Client: A glutamate stands out at this site, with both greasy and positively charged binder side chains gathered around it. It belongs to the target, an SCP2 domain-containing protein from Sphingomonas.

The target sequence is: MTFAAAAVQPAVPLETLDHWLGDFRDRFNANVRAAKLTAGWNRRLLVDATDTARSVVLTVTGTRVTDIRDGTEGTGDTPFVTLSGEERTLIEIFAGRYNPSSAVIDGQLEVYSDARDKVKLEALAMVIWGL

The starting 93-residue minibinder is: SNNELQARKDAEKILALFQELKDAIEKAIATGDPQYKAKLGGFAKAWLAIVLQVEDFVQKFPEHEELIKQLDEKGIKVLLTKREAMRIVKANS

A model of the two together, with the target as the first chain:
């Protein structure tokens, strides 16, 4: 017999950007207030890990996160909102352990977007993580 | 018409809510309210509640672009005031 089930399920939380972005999608897509906040708000969220040169795009359309993929393009042609910082900072944010407004204040996160997008992102963080 | 009058009336109510919140945050900062740190969560929840009312407004009156712009701009101003309050709390920690 093998420990195949144990090898698939780690003893500690998987601390990767992939894991926490997937968790964010699942929370977003289960949240009725997130759907309300994003009605008519269609964007590609570019998550830019500046220290590891990693980029991931989350596509937000139809009030849902519909796609997560590596690179800088994502799917569709909706406008970008860019979240830029070190990968560990981005992990802490998407894990819900680091308030995005605090990260901006601390100089650990840069958000490149128009002003209305900043309002949407702040409100989304609050409804998804209770922050 | 009644649609335009109602939209303006609803927008004025939301703008007033944002202004009342902004004033409350600024007063707490200026007076050094000893419960200031504890009030930040309440200010954040109030801001979110008003932002959700803006979403209701947009769904009801999507054609009123100038009023929507004013609501968005006011929401941003209060967000920035809230962030200033957060900076002050962090600096005092």
């Amino acid at each position: 017999m093998t420990f195949a089930a144990a090898a698939v399920q780690p003893a500690v939380p998987l601390e990767t950007l992939d894991h926490w972005l997937g968790d964010f999608r699942d929370r977003f897509n289960a949240n009725v207030r997130a759907a309300k906040l994003t009605a008519g708000w269609n964007r590609r969220l570019l998550v830019d890990a500046t220290d590891t040169a990693r980029s991931v795009v989350l596509t937000v359309t139809g009030t849902r996160v519909t796609d997560i993929r590596d690179g800088t393009e994502g799917t569709g042609d909706t406008p970008f909102v860019t979240l830029s910082g070190e990968e560990r900072t981005l992990i802490e944010i998407f894990a819900g352990r680091y308030n995005p407004s605090s990260a901006v204040i601390d100089g650990q996160l840069e958000v490149y977007s128009d002003a209305r997008d900043k309002v949407k992102l702040e409100a989304l963080a609050m409804v998804i993580w209770g922050l | 018409s009644n649609n335009e009058l109602q939209a303006r009336k609803d927008a004025e109510k939301i703008l007033a809510l944002f202004q009342e919140l902004k004033d409350a945050i600024e007063k707490a900062i200026a007076t050094g309210d000893p419960q200031y740190k504890a009030k930040l969560g309440g200010f954040a929840k109030a801001w979110l509640a008003i932002v959700l009312q803006v979403e209701d407004f947009v769904q009801k009156f999507p054609e009123h672009e100038e009023l929507i712009k004013q609501l968005d701009e006011k929401g941003i101003k209060v967000l920035l005031t809230k962030r200033e309050a957060m900076r002050i709390v962090k600096a005092n920690s």

How do they meet?

Consultant: That glutamate is target E122. Binder W47 and L79 rest against it, while K82 and R83 form salt bridges with it. The binder's second and third helices cover a largely helical site. Every structure and binding effect discussed here is computed rather than measured.

Client: Binder D56, on the second helix, forms a salt bridge with target K36. Is D to W at position 56 a help, a hindrance, or neither?

Consultant: A large hindrance, by prediction. The tryptophan finds no lasting partner, and packing between binder E55 and target K36 also disappears. Giving up a charge pair for an unused ring probably explains the cost.

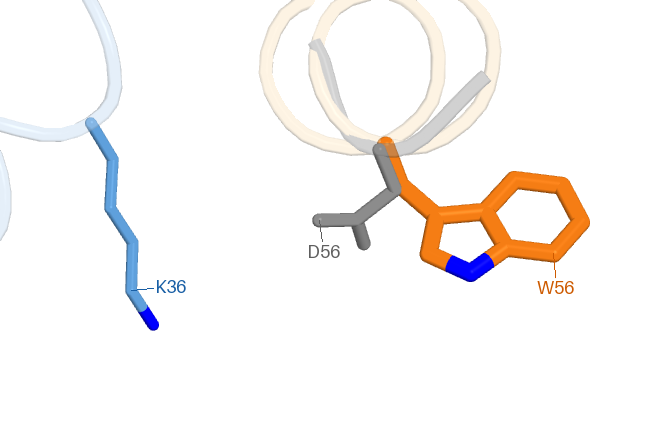
D to W at position 56 near target K36, with the old side chain gray, the new one orange and target residues blue. These views use one predicted model apiece and draw its polar contacts as dashes; only those that persist from model to model count as bonds in the text.

Client: Binder V51, on the same helix, touches target V119. How does V to Y at position 51 fare against the incumbent, our best design so far?

Consultant: It is predicted to fare far worse. Tyrosine reaches target L37, V119 and A123, but binder W47 loses target E122, and binder R83 loses its hydrogen bond to target S101. The ring may wedge the surfaces apart.

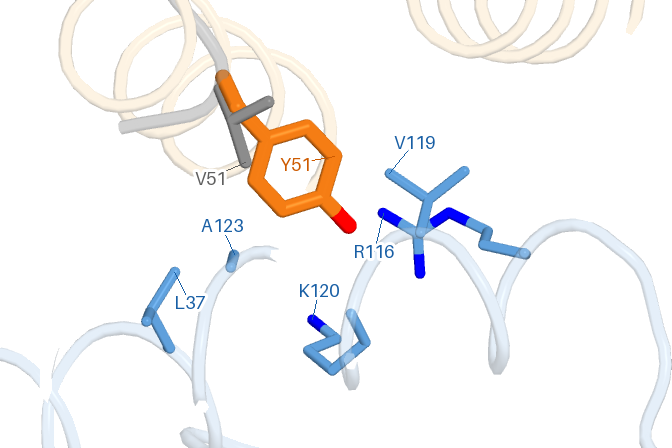
V to Y at position 51, with target L37, V119 and A123.

Client: Next door, binder L52 lies against target K36 and L37. Is L to H at position 52 an improvement or a regression?

Consultant: A severe predicted regression. The variant has no reliable bound arrangement, so contacts cannot explain it. Possibly histidine is too polar for a patch made of leucine and the carbon stem of lysine.

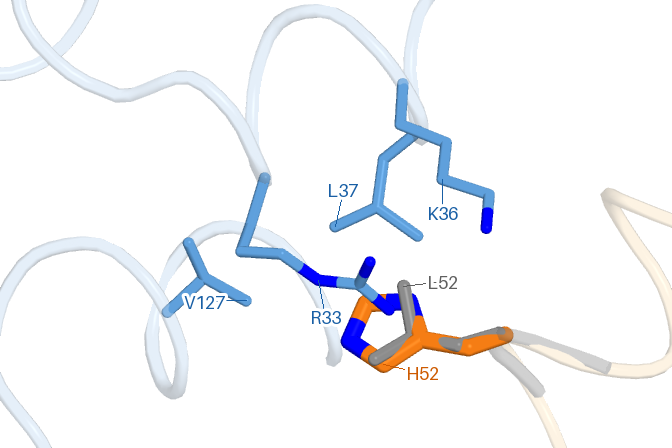
L to H at position 52, with target R33, K36, L37 and V127.

Client: On the third helix, binder R83 hydrogen-bonds to target S101 and pairs with E122. What does R to K at position 83 do?

Consultant: It greatly impairs predicted binding. Lysine loses both partners and touches target L131 instead, while binder V51 and I76 come away from target V119. Charge alone seems insufficient: arginine's broad, branched tip can span partners that a lone amine may not.

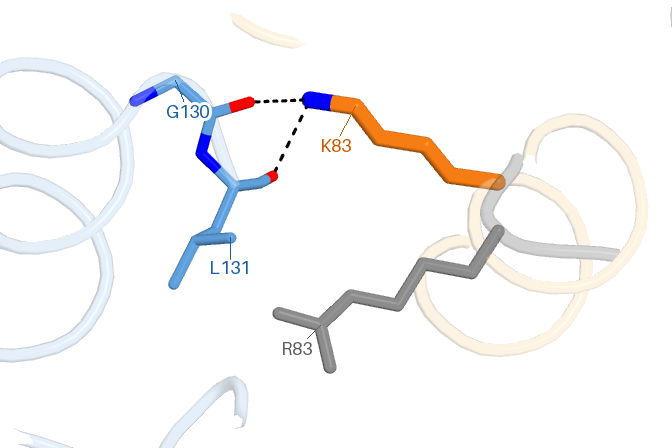
R to K at position 83, with the old binder laid onto the new pose, near target G130 and L131.

Client: Binder I76, also on the third helix, contacts target A115 and V119. What is your verdict on I to L at position 76?

Consultant: A predicted help, and this variant becomes the incumbent. Leucine keeps target A115 and trades V119 for K118, while binder R83 gains packing against target S101 and I105. Binder L79 leaves target V119. Moving the side chain's branch away from the backbone may let the helix settle better.

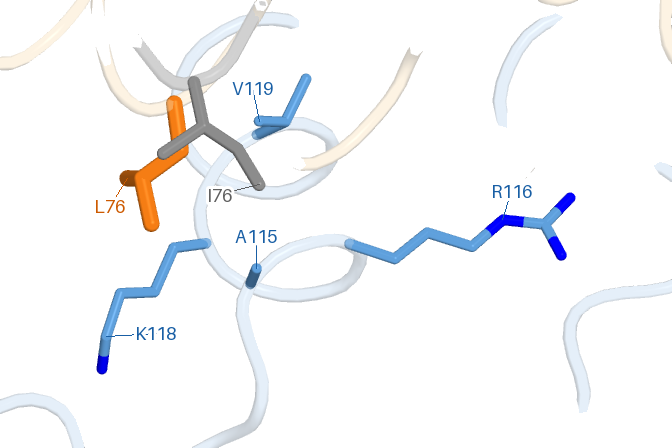
I to L at position 76, with target A115, K118 and V119.

Client: Binder E55, on the second helix, leans on target K36 and L37 and pairs with K120. How does E to M at position 55 fare?

Consultant: About equally in the predictions, so E55 stays. Methionine preserves the packing without the salt bridge, suggesting that this charge pair is dispensable or that a greasier side chain compensates.

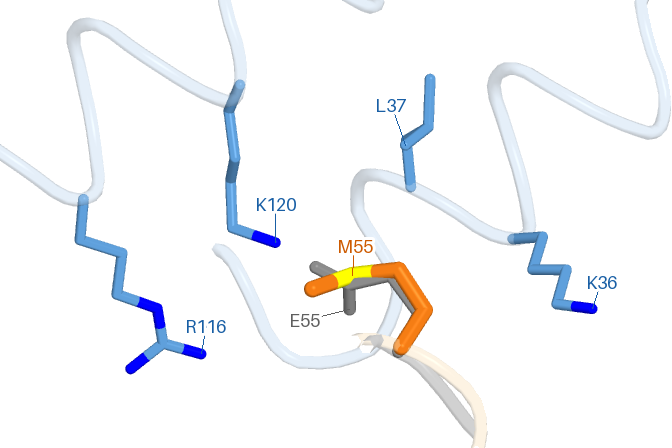
E to M at position 55, with target K36, L37 and K120.

Client: Binder Q6, on the first helix, has no stable contact with the target. Is Q to E at position 6 an improvement or a regression?

Consultant: Neither; its computed binding is on par, and the edit is dropped. Glutamate makes no contact either, presumably lying too far away for its charge to matter.

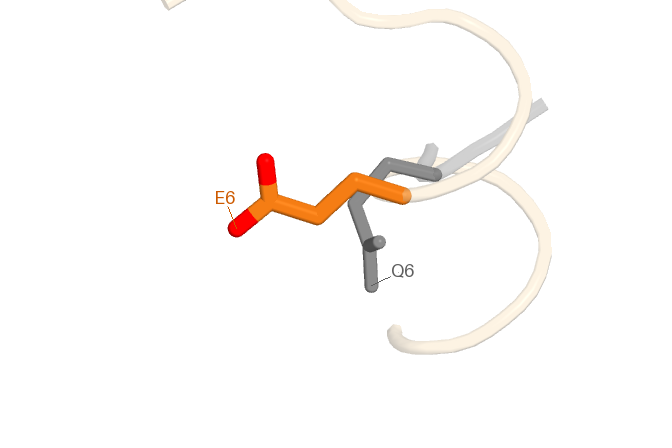
Q to E at position 6, with no target residue near enough to draw.

Client: Binder M86, on the third helix, sits against target S101 and I105. Explain what M to K at position 86 does.

Consultant: It impairs modelled binding. Lysine retains target I105 and adds a hydrogen bond to S102, but gives up S101. A charged tip is costly to shield from water, so methionine probably suits this spot beside an isoleucine better.

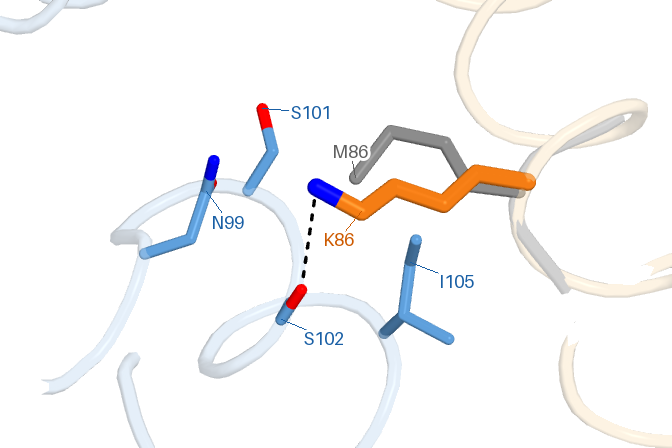
M to K at position 86, with target S101, S102 and I105.

Client: Back to binder V51 and its contact with target V119. Does V to L at position 51 help or hinder?

Consultant: It is expected to hinder greatly. Leucine still touches target V119, but binder L76 shifts from target K118 to V119. Together with the tyrosine variant, this suggests a tight space where even a modestly larger side chain disturbs the fit.

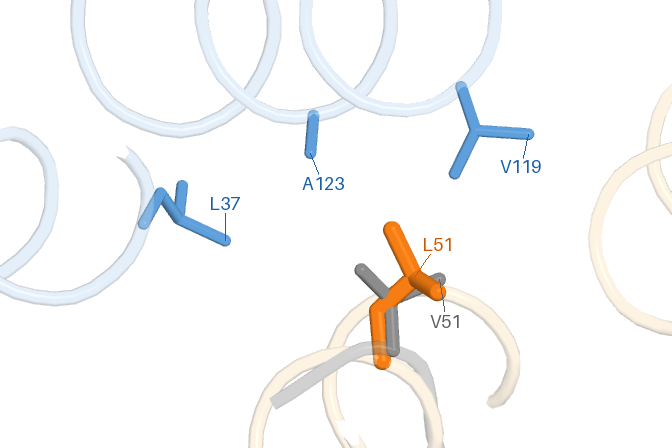
V to L at position 51, with target L37, V119 and A123.

Client: Binder L52 still rests on target K36 and L37. How does L to F at position 52 compare with the incumbent?

Consultant: It is predicted to fare better, and F52 is carried forward alongside L76. The ring keeps both partners and extends to target R33 and V127, although binder D72 loses its salt bridge to target R116. A broad nonpolar ring apparently fills this patch in a way that the smaller, polar histidine cannot.

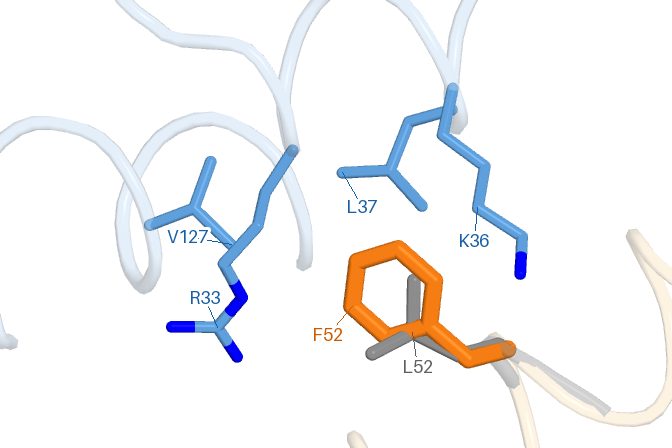
L to F at position 52, with target R33, K36, L37 and V127.

Client: Binder K82, on the third helix, pairs with target E122. Is K to Y at position 82 an improvement or a regression?

Consultant: Neither; the prediction puts it level, and K82 remains. Tyrosine holds no steady contact, so the salt bridge looks expendable, perhaps because binder R83 also pairs with that glutamate.

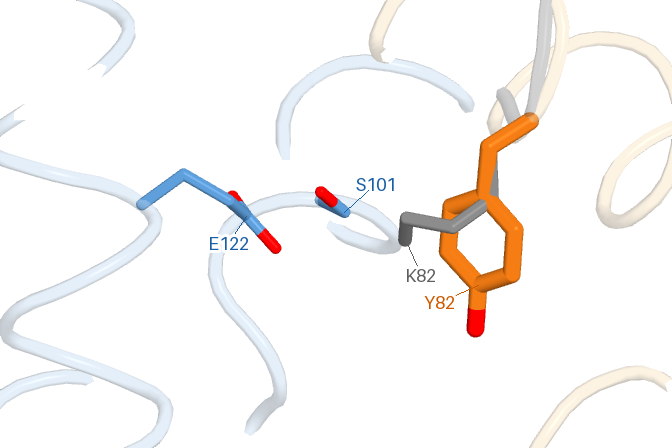
K to Y at position 82, with target S101 and E122.

Client: Binder L48, on the second helix, nestles against target A123, M126 and V127. What does L to Y at position 48 do?

Consultant: It weakens predicted binding. Tyrosine keeps those partners and hydrogen-bonds to target R33, but neighboring binder W47 loses target M126. The extra bulk probably disrupts hydrophobic packing by more than the new bond repays.

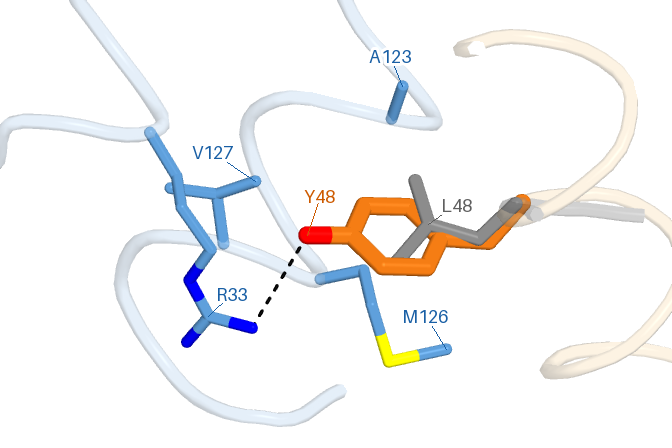
L to Y at position 48, with target R33, A123, M126 and V127.

Client: Binder K90, late in the third helix, forms a salt bridge with target D106. Is K to R at position 90 a help, a hindrance, or neither?

Consultant: Neither, really, as computed, so K90 stays. Arginine keeps the bridge and adds a hydrogen bond to target S102. That bond may gain little because water can satisfy the same groups.

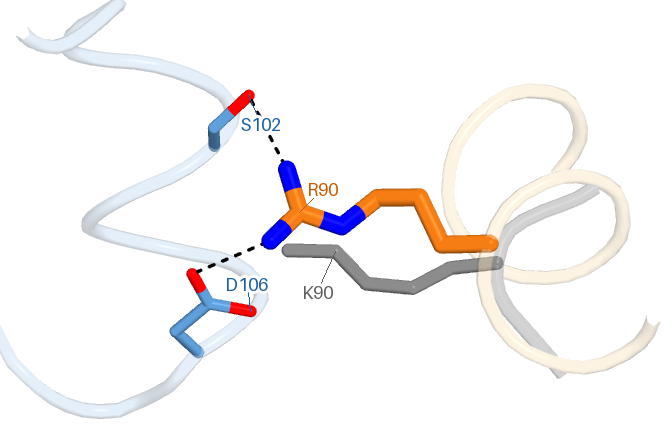
K to R at position 90, with target S102 and D106.

Client: Returning to binder K82, the partner of target E122, how does K to E at position 82 fare?

Consultant: Worse, by prediction. The new glutamate has no stable partner. Binder R83 loses target V104, and binder M86 loses target S101 and I105, despite gains elsewhere such as binder D72 pairing again with target R116. Since tyrosine is tolerated here, repulsion from target E122 is a likelier cause than the missing salt bridge.

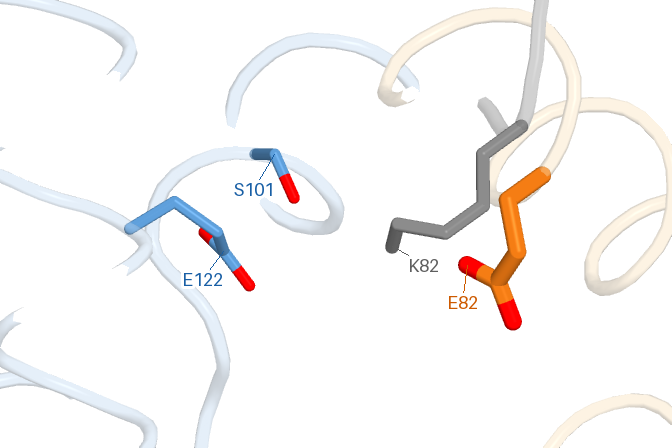
K to E at position 82, with target S101 and E122.

Client: Binder K22, on the first helix, makes no lasting target contact. Is K to E at position 22 an improvement or a regression?

Consultant: Neither; it is modelled on par, and the incumbent stands. Glutamate is equally unengaged. The same charge reversal as at position 82 seems harmless away from the interface.

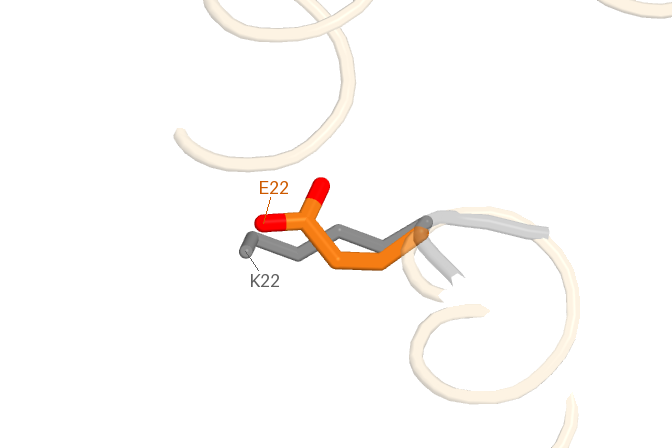
K to E at position 22, with no target residue close enough to show.

Client: Binder D72, on the third helix, touches target R116, with no salt bridge in the incumbent. Explain what D to Y at position 72 does.

Consultant: It enhances predicted binding, and Y72 joins the incumbent. Tyrosine lies against target R116 and V119 and hydrogen-bonds to K120. Those contacts need not be the cause, though: the gain could come from removing an aspartate whose charge sits unpaired at the interface.

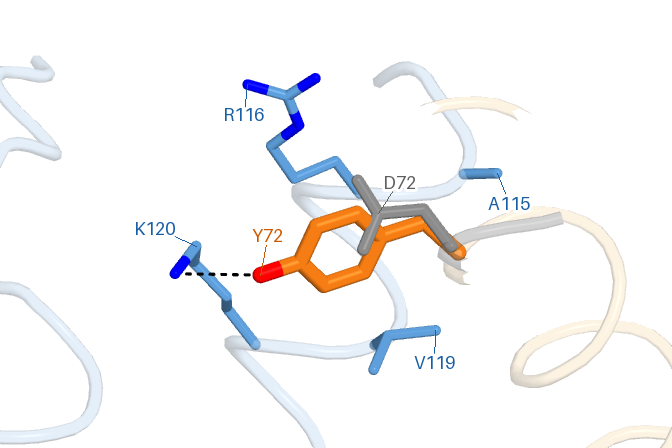
D to Y at position 72, with target R116, V119 and K120.

Client: Binder L76 contacts target A115 and K118. What is your verdict on L to F at position 76?

Consultant: Neither help nor hindrance is predicted, so leucine stays. Phenylalanine touches the same residues. Both are hydrophobic and, unlike isoleucine, unbranched next to the backbone, which may matter more here than size.

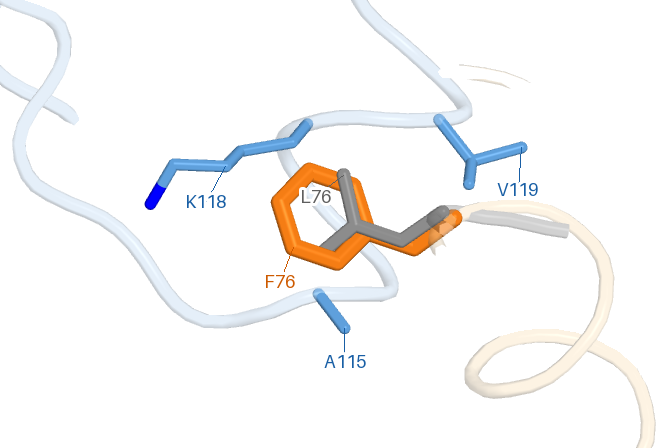
L to F at position 76, with target A115, K118 and V119.

Client: Binder Y72 meets target R116, V119 and K120. How does Y to G at position 72 fare?

Consultant: About equally, as modelled, and tyrosine is retained. Glycine only grazes target A115, R116 and V119, while binder E55 gains a salt bridge to target R116 and binder I68 packs against it. Those neighbors may compensate, but the result suggests that losing aspartate matters more than gaining the ring.

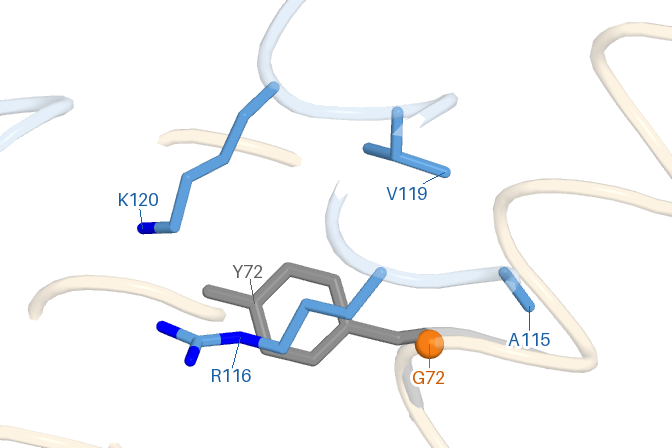
Y to G at position 72, with target A115, R116, V119 and K120.

Client: Binder A44, on the second helix, just brushes target M126. Is A to K at position 44 an improvement or a regression?

Consultant: Neither; expected binding is on par, and alanine stays. Lysine hydrogen-bonds to the backbone of target L131, but pinning down a flexible side chain at the rim may cost about as much as it gains.

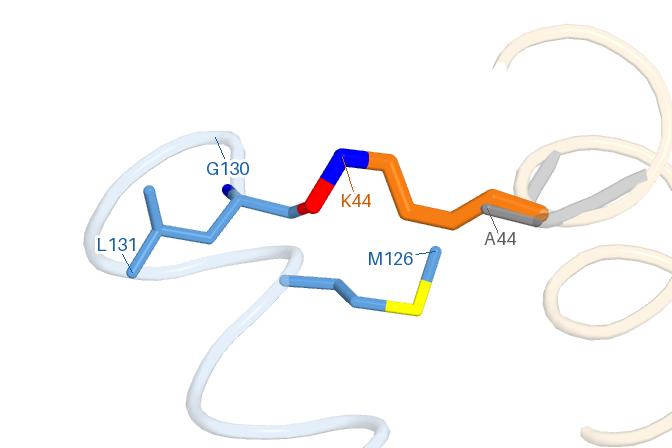
A to K at position 44, with target M126, G130 and L131.

Client: Which variant ranks best overall?

Consultant: The one combining I to L at position 76, L to F at position 52 and D to Y at position 72. Its predicted binding is far better than the starting design's, and its interface is modelled with confidence.

Its sequence is: SNNELQARKDAEKILALFQELKDAIEKAIATGDPQYKAKLGGFAKAWLAIVFQVEDFVQKFPEHEELIKQLYEKGLKVLLTKREAMRIVKANS

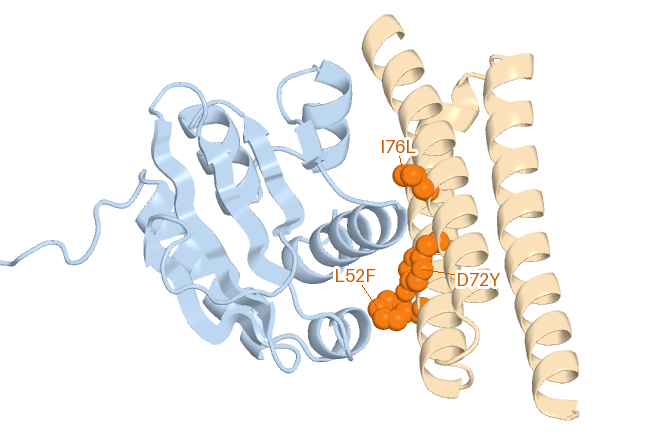
The whole final complex, with the target pale blue, the binder pale orange and side chains that differ from the start as orange spheres.

Client: So what does this target want from a binder?

Consultant: On the binder's second helix, the predictions favor closely fitted hydrophobic side chains: small valine at 51 against target V119, leucine at 48 against target A123, M126 and V127, and phenylalanine at 52 spanning target R33, K36, L37 and V127. They also favor keeping binder D56 opposite target K36. Binder W47, like L79 and R87 on the third helix, sits in the interface, but no variant tests it.

On the third helix, they favor arginine at 83 for target S101 and E122, methionine at 86 beside target I105, and leucine or phenylalanine at 76. Either tyrosine or glycine serves at 72, and either lysine or arginine at 90.

They disfavor extra bulk at binder position 51, tyrosine at 48, histidine at 52, tryptophan at 56, lysine at 83 or 86, and an acidic side chain at 72 or 82. Added contacts alone do not reliably improve predicted binding, especially when the new side chain displaces its neighbors from the target.